User: An arginine sits in a loop of my target, a DUF551 domain-containing protein from an unclassified Pedobacter, facing both chains of an antibody Fv.

The target sequence is MENWKLTAYELPEDGRFVIANIVDGNQIYAEYLAHNYASGIWYYRNGQELEAGKKVTGWQAGPGNLVNG

The starting Fv is VH: QVQLVQSGAEVKKPGSSVKVSCKASGGTFSKDYFSWVRQAPGQGLEWMGGIILKFGIINYAQKFQGRVTITADESTSTAYMELSSLRSEDTAVYYCARELYRDDSASSGSDDAKLIWGQGTTVTVSS VL: QSALTQPASVSASPGQSITISCTGTSSNIGGSFHVSWYQQHPGKAPKLLIFDVSKRSSGVSHRFSGSKSGNTASLTISGLQAEDEADYYCSSPAKKYNDVFGTGTKVTVL

Computed backbone of the complex, before any changes:
Amino acid sequence: MENWKLTAYELPEDGRFVIANIVDGNQIYAEYLAHNYASGIWYYRNGQELEAGKKVTGWQAGPGNLVNG
Amino acid sequence: QVQLVQSGAEVKKPGSSVKVSCKASGGTFSKDYFSWVRQAPGQGLEWMGGIILKFGIINYAQKFQGRVTITADESTSTAYMELSSLRSEDTAVYYCARELYRDDSASSGSDDAKLIWGQGTTVTVSS
Amino acid sequence: QSALTQPASVSASPGQSITISCTGTSSNIGGSFHVSWYQQHPGKAPKLLIFDVSKRSSGVSHRFSGSKSGNTASLTISGLQAEDEADYYCSSPAKKYNDVFGTGTKVTVL
């Protein structure tokens, strides 16, 4: 596993897409999400908000957030 | 040199499926974001979805949810996009695009966030 | 969902400067640090010019610059040259949707 930064201590830049560690009950998996500072909401690449009850506990660098052409 | 080479042009019937390939060279294939963007004749660009293979992350645009399948094969360094239930309005040039993985210790917001594009694959849907 | 609004065409003589607007809403342009601009010559794949509102992609001429004010992003091309004749698209993340593209602007060099 790569270097995970803990969201309890550090958040990525506003609007930057990162590899985010999700905890959803007993399930743990990765997603590609951006954090919005103003709302505190995490967003999927398709614009949907991260569902209630899912928690982002960690994050790490991923591809740049300019993937869309 | 980082390059993307796409499969050749296809002519398809309505109701069929097409699978376009995108072979990558250079870079860190499994950590990169591979996306698919199409452009109908005389129209603008339309994002379809993308994949980061290493993490099992796949994103689809809502418009294509249920019709598009994006996959990748690390052993051949090839990304794929399959579009099913084709209609005449799916006639377009289909591009793959690659954004290279960047170490977080690199300059944030540096010029290396650029997309690398394939040459495009023309898909024509006609009866 | 909704495309970002760009003028359909802009033209100018070589050496002049032009500005292409890209207008959205507070849900995309207005709330985003990640506005991008792409150049596309006929029959060619798009090329990234500007990312993160104002940063030039590697190898892109300093004649290209980007900015944003409110819900409008702008691409400025100074010292217009014949090879700048192309289509230009903006893009931005949207709050409820993934990235949206602009409607595109055809630049003609007179």

How do they meet?

Advisor: Every structure and binding outcome here is predicted by computation, and none is measured. Numbering runs sequentially along each chain, and residues without a VH or VL label belong to the target.

That arginine, Arg45, forms a salt bridge with VL Asp99 and lies against VH Tyr33 and VH Trp47. CDR-H2 covers the strand residues Ile19 and Ala30 to Tyr32, while CDR-H3 follows the tail from Ala61 to Asn68. This design is the first reference, the best so far, on which each candidate is built and against which it is judged.

User: What is the verdict on VH D104W with VL F51L: tighter, looser or the same?

Advisor: Looser, by prediction. VH Asp104 forms salt bridges with Lys5 and Arg16, which neutral, bulky tryptophan cannot replace. VL Phe51 has no stable contact to lose, so the missing charge is the likelier cause, though the candidate has no reliable pose to inspect.

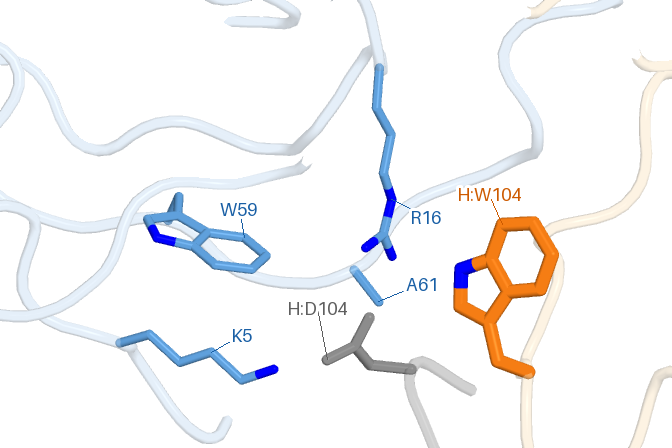
VH D104W laid onto the reference pose near target Lys5, Arg16, Trp59 and Ala61, with the old side chain gray, the new one orange and the target's residues blue. The close-ups each come from a single predicted structure, whose polar contacts are dashed; the text goes by what most predictions agree on, which may be fewer bonds.

User: How would you characterise VH Y101D with VL Y97N?

Advisor: Greatly improved predicted binding, with a shifted pose. VL Tyr97 only grazes Gly47, whereas asparagine hydrogen-bonds to Glu31 and the backbones of Tyr32 and Arg45, and rests against Tyr44. Its compact amide both donates and accepts hydrogen bonds, which seems to suit this polar spot. VH Asp101 merely brushes Gly62, where the tyrosine packs, so the asparagine probably matters more. Both mutations enter the reference.

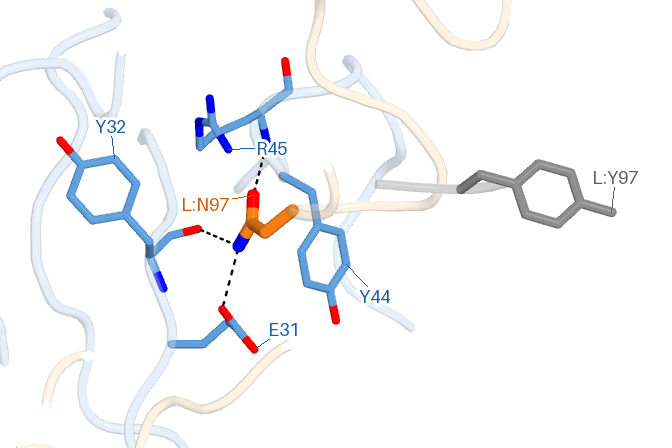
VL Y97N, with the old binder laid onto the new pose, beside target Glu31, Tyr32, Tyr44 and Arg45.

User: Do VL H34A and VL N97S make a better or a worse binder?

Advisor: A much worse one, as modelled, with no dependable pose. Alanine removes the ring that VL His34 rests on Phe17, and serine is probably too short to span the partners of VL Asn97. Either loss could be responsible.

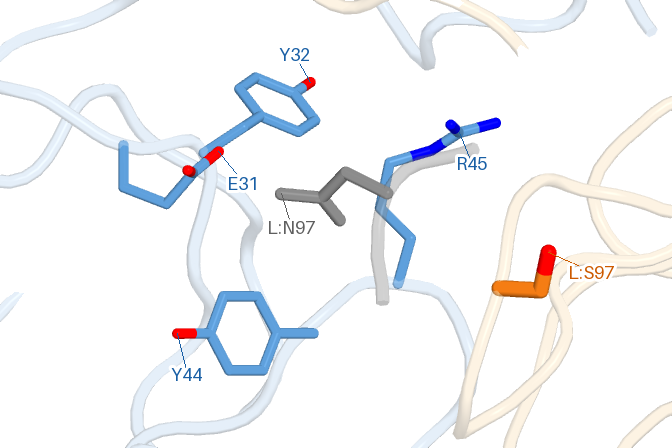
VL N97S laid onto the reference pose near target Glu31, Tyr32, Tyr44 and Arg45.

User: Does VH S35Y with VL N97Y strengthen the hold?

Advisor: No, predicted binding gets far weaker, and the pose is uncertain. Restoring tyrosine at VL 97 gives up the amide behind the hydrogen-bond network. VH Ser35 has no lasting target contact, but a large ring there may add crowding.

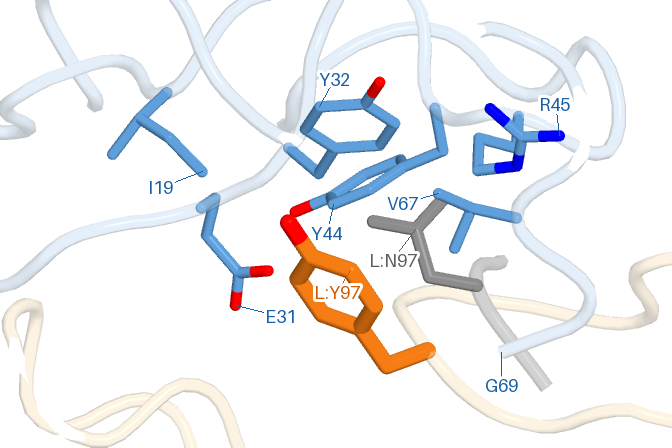
VL N97Y with target Ile19, Glu31, Tyr32, Tyr44, Arg45, Val67 and Gly69.

User: Compared with the reference, does VH F55V with VH D101N improve binding?

Advisor: No, computed binding declines. VH Phe55 lies on Trp4, Ile19 and Gln60; valine keeps the first two but trades Gln60 for Ala30. VH Asn101 gains a hydrogen bond to the Ala61 backbone and packs against Gly62. The smaller hydrophobic surface at VH 55 plausibly outweighs that gain.

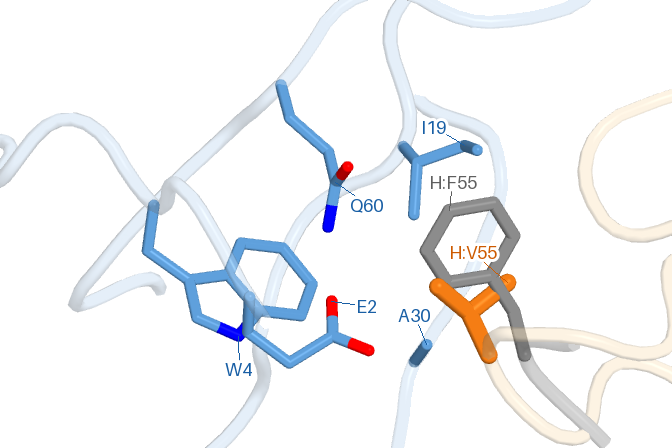
VH F55V with target Glu2, Trp4, Ile19, Ala30 and Gln60.

User: What is the effect of VH I57V with VH L100K?

Advisor: Negative, the prediction says. VH Ile57 reaches Ile19, Ala30 and Glu31, while valine, one carbon smaller, reaches only Ala30. VH 100 makes no regular target contact either way, which points to lost packing, although the lysine could act indirectly.

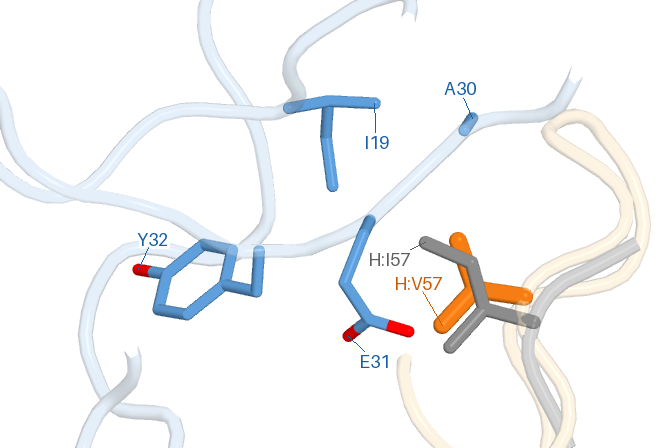
VH I57V beside target Ile19, Ala30, Glu31 and Tyr32.

User: Is VH L100I with VL D99G tighter, looser or the same?

Advisor: Far looser in the model, which finds no trustworthy pose. VL Asp99 pairs with Arg45 and touches Asn68. Glycine removes that charge and may make the loop floppier, a likelier explanation than the swap at VH 100, which lacks a steady contact.

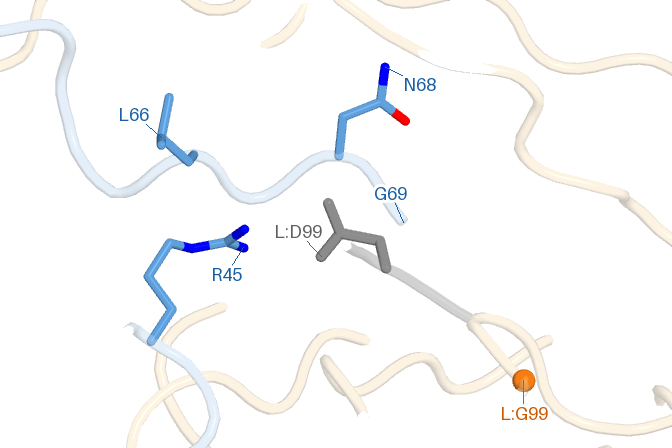
VL D99G laid onto the reference pose near target Arg45, Leu66, Asn68 and Gly69.

User: Characterise the outcome of VL S32G with VL F51N.

Advisor: Impaired predicted binding. VL Ser32 hydrogen-bonds to the Arg45 backbone, while glycine has no hydroxyl and just skims Asp14. VL Phe51, which packs against Asn65 in this reference, becomes an asparagine that hardly reaches it. The pose moves, and VH Tyr33 and VH Glu99 lose Leu66. Both mutations may contribute.

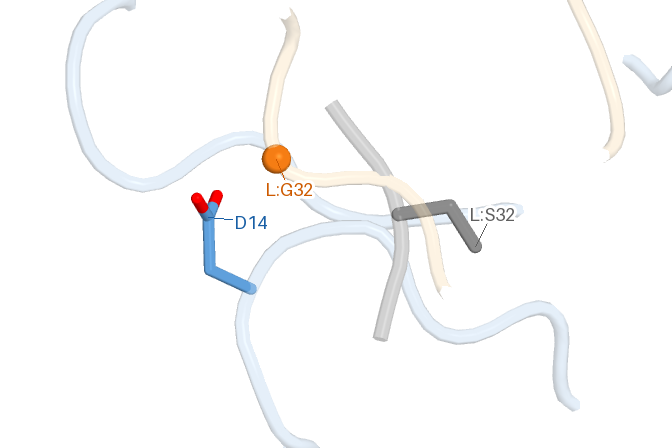
VL S32G, with the old binder laid onto the new pose, near target Asp14.

User: Is the binder better or worse with VH K31R and VH D101N?

Advisor: Better, according to the prediction. VH Lys31 only brushes Pro63, but arginine's longer, branched tip hydrogen-bonds to Gln60 and the Ala61 backbone. VH Asn101 settles against Gly62, and neighbouring VH Arg102 gains a backbone hydrogen bond to that glycine. The pair seems to secure the start of the tail, and both join the reference.

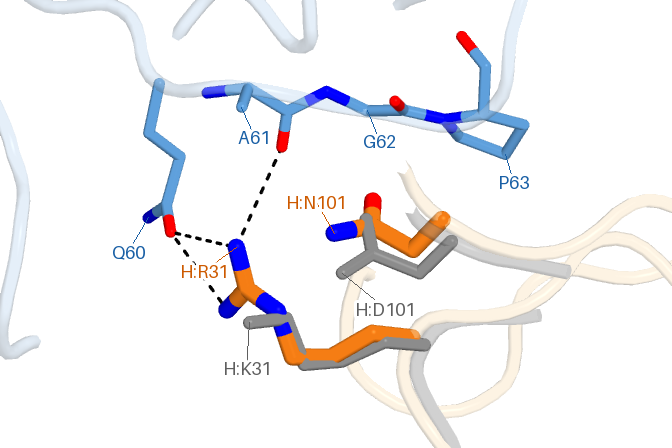
VH D101N and VH K31R with target Gln60, Ala61, Gly62 and Pro63.

User: Do VL S91D and VL K96E strengthen binding?

Advisor: No, it is expected to weaken sharply. VL Lys96 forms a salt bridge with Glu51, lies along Tyr44 and Gln48, and bonds to Asn46 through its backbone. Glutamate keeps only a faint touch on Gln48, perhaps because Glu51 repels it. VL 91 exchanges marginal contact with Val67 for marginal contact with Asn68.

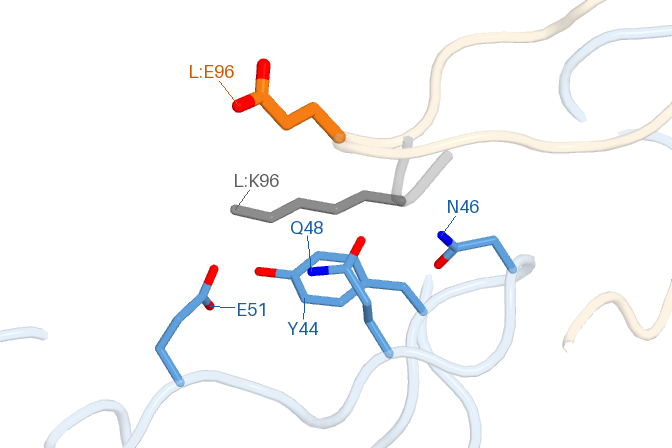
VL K96E with target Tyr44, Asn46, Gln48 and Glu51.

User: Does VH S35T with VH I57A improve on the reference?

Advisor: No, modelled binding falls steeply. Alanine at VH 57 scarcely meets Ala30 and loses Ile19 and Glu31, again suggesting that this strand surface needs a larger hydrophobic group. VH Ser35 touches Asn68 in this reference and threonine does not, which may add to the loss.

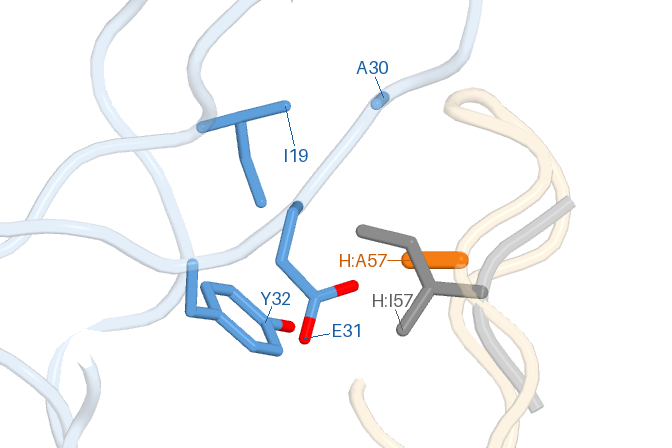
VH I57A beside target Ile19, Ala30, Glu31 and Tyr32.

User: A verdict on VL S27N with VL D99E?

Advisor: Neutral, as predicted, so the reference stays. Glutamate at VL 99 preserves the salt bridge with Arg45, suggesting that charge matters more than exact length. VL 27 bonds to Asn46 through its backbone, which asparagine does just as serine does.

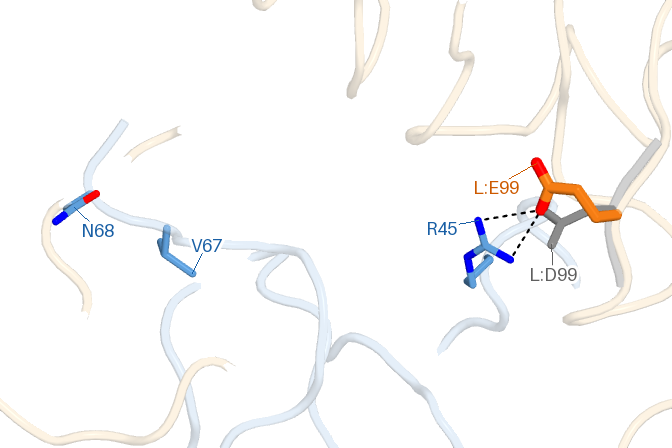
VL D99E with target Arg45, Val67 and Asn68.

User: And the verdict on VH E99L with VH S105D?

Advisor: About the same predicted binding, and neither is kept. Leucine retains the packing of VH Glu99 on Pro63 and Gly64 but loses its hydrogen bonds to the Gly64 and Leu66 backbones. VH 105 makes no stable contact before or after. Those bonds may be dispensable, or greasier packing may compensate.

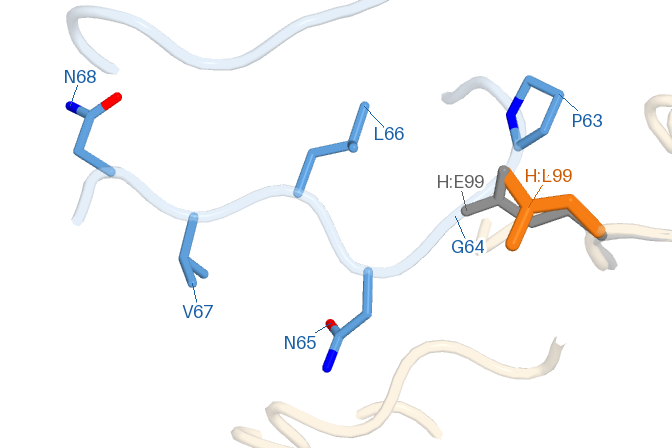
VH E99L along the target stretch from Pro63 to Asn68.

User: How does binding fare with VH N101F and VH S105G?

Advisor: Essentially unchanged in the computation, so the reference stands. Phenylalanine keeps the contact of VH Asn101 with Gly62 and adds Ala61, while VH Gly105 newly grazes Glu13 and Arg16. VH 101 apparently has room for a ring, without clear benefit.

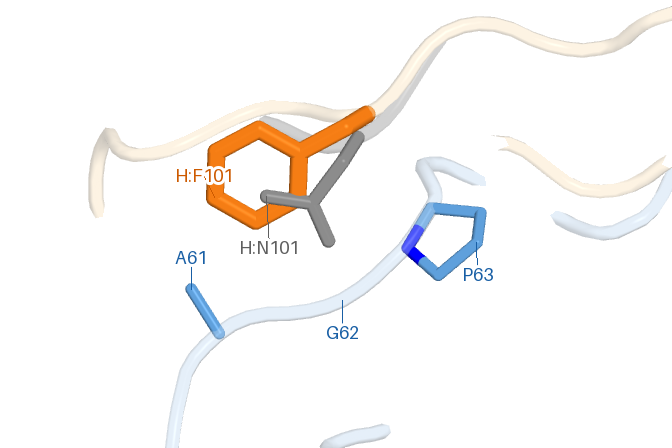
VH N101F beside target Ala61, Gly62 and Pro63.

User: Would VH Y33I with VL S32M give a better or a worse binder?

Advisor: A far worse one, by prediction. VH Tyr33 spans Pro63 and Asn68, but isoleucine reaches only Pro63. Methionine at VL 32 touches Tyr43, Arg45 and Gly47, yet cannot make serine's hydrogen bond to the Arg45 backbone. Bonds to the backbones of Gly47, Gly62 and Gly64 also disappear, suggesting disruption on both sides of the site.

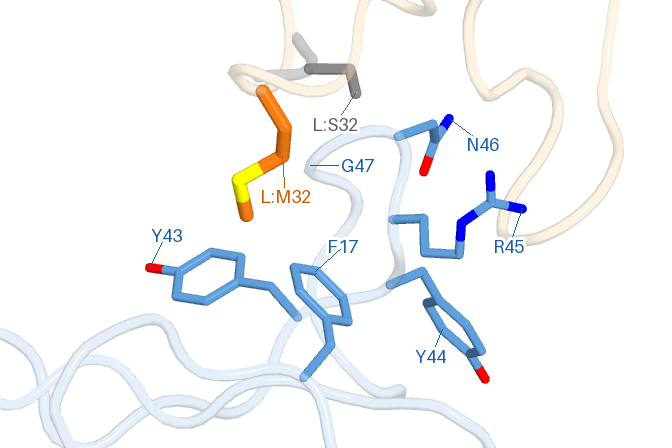
VL S32M with target Phe17 and the stretch from Tyr43 to Gly47.

User: Does the hold strengthen with VH I57V and VL K96M?

Advisor: No, the predicted hold is much weaker. Valine at VH 57 again keeps only Ala30. Methionine resembles lysine in shape but is uncharged, and at VL 96 it loses the Glu51 salt bridge and every other steady contact. A long side chain alone seems insufficient there.

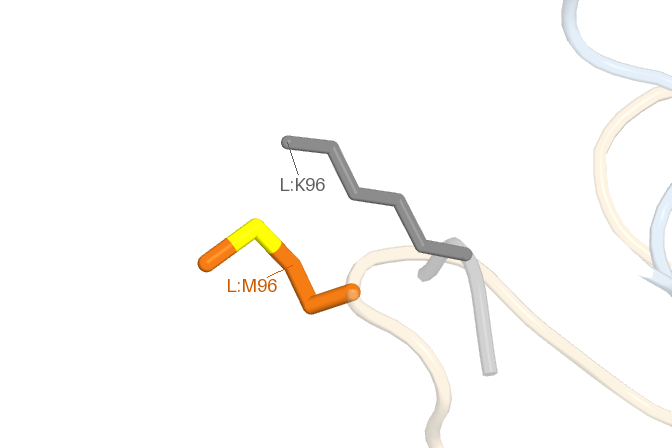
VL K96M, with the old binder laid onto the new pose and no target residue close enough to draw.

User: Against the reference, is binding improved by VH S35R with VH A113S?

Advisor: No, it declines in the model. Arginine at VH 35 loses serine's contact with Asn68 and finds no replacement, while VH 113 stays out of regular contact. A poor fit for the larger residue is possible, but the contacts explain little.

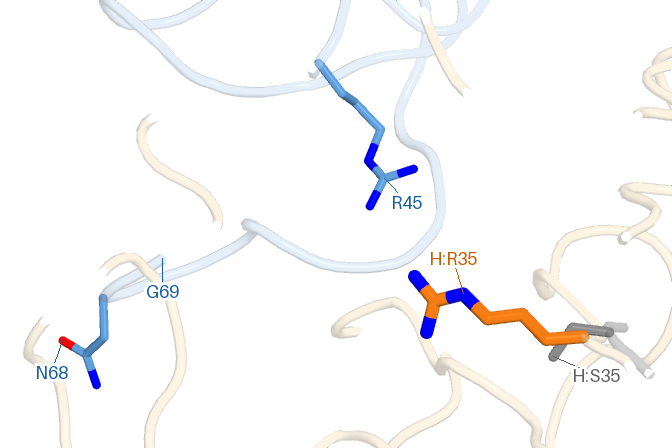
VH S35R near target Arg45, Asn68 and Gly69.

User: What do VH S105L and VL K96D do?

Advisor: Negative, as computed. VH 105 remains without a lasting contact. Aspartate at VL 96 loses all of lysine's partners, and adjacent VL Asn97 lets go of Tyr32 and Tyr44. With the glutamate and methionine results, this suggests that a positive charge helps seat CDR-L3.

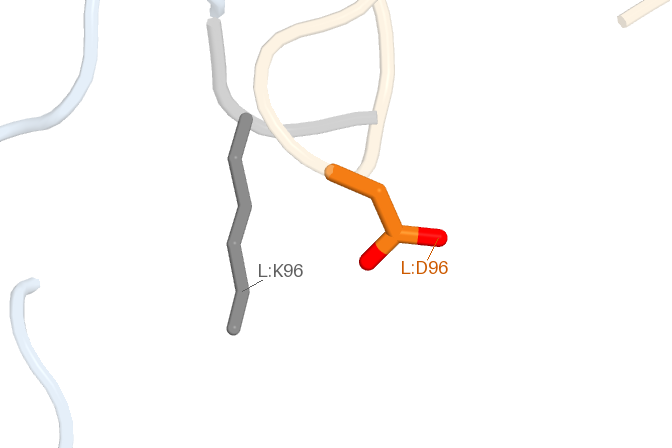
VL K96D, with the old binder laid onto the new pose and no target residue near enough to show.

User: Which design is best overall?

Advisor: The reference carrying VH K31R, VH Y101N and VL Y97N relative to the start. It is predicted to bind far better than the starting Fv, with a confidently modelled interface.

Its sequence is VH: QVQLVQSGAEVKKPGSSVKVSCKASGGTFSRDYFSWVRQAPGQGLEWMGGIILKFGIINYAQKFQGRVTITADESTSTAYMELSSLRSEDTAVYYCARELNRDDSASSGSDDAKLIWGQGTTVTVSS VL: QSALTQPASVSASPGQSITISCTGTSSNIGGSFHVSWYQQHPGKAPKLLIFDVSKRSSGVSHRFSGSKSGNTASLTISGLQAEDEADYYCSSPAKKNNDVFGTGTKVTVL

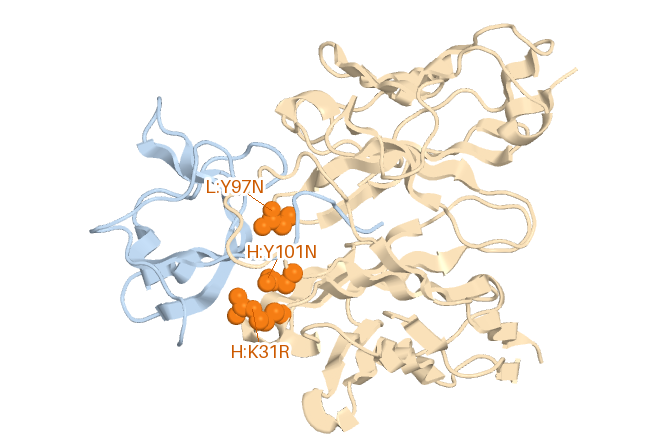
The whole final complex, with the target pale blue, the binder pale orange and the side chains that differ from the start as orange spheres.

User: What does this target want from a binder?

Advisor: Because the mutations come in pairs, each position's role is an inference. Around the Arg45 loop, the predictions favor precise polar partners: asparagine at VL 97 for Glu31 and the nearby backbone, lysine at VL 96 for Glu51, either acid at VL 99 for Arg45, and serine at VL 32.

On the strand surface around Ile19 and Ala30, they favor sizeable hydrophobic groups, namely VH Phe55 and VH Ile57. Along the tail they favor arginine at VH 31 for Gln60 and Ala61, and tyrosine at VH 33 over Pro63, with VH Asp104 nearby to meet Lys5. VH 99 tolerates leucine, and VH 101 tolerates phenylalanine.

They argue against removing or reversing the salt-bridging charges, shrinking the CDR-H2 side chains, enlarging VH Ser35, or trading the hydrogen-bonding groups at VL 32 and VL 97 for bulk.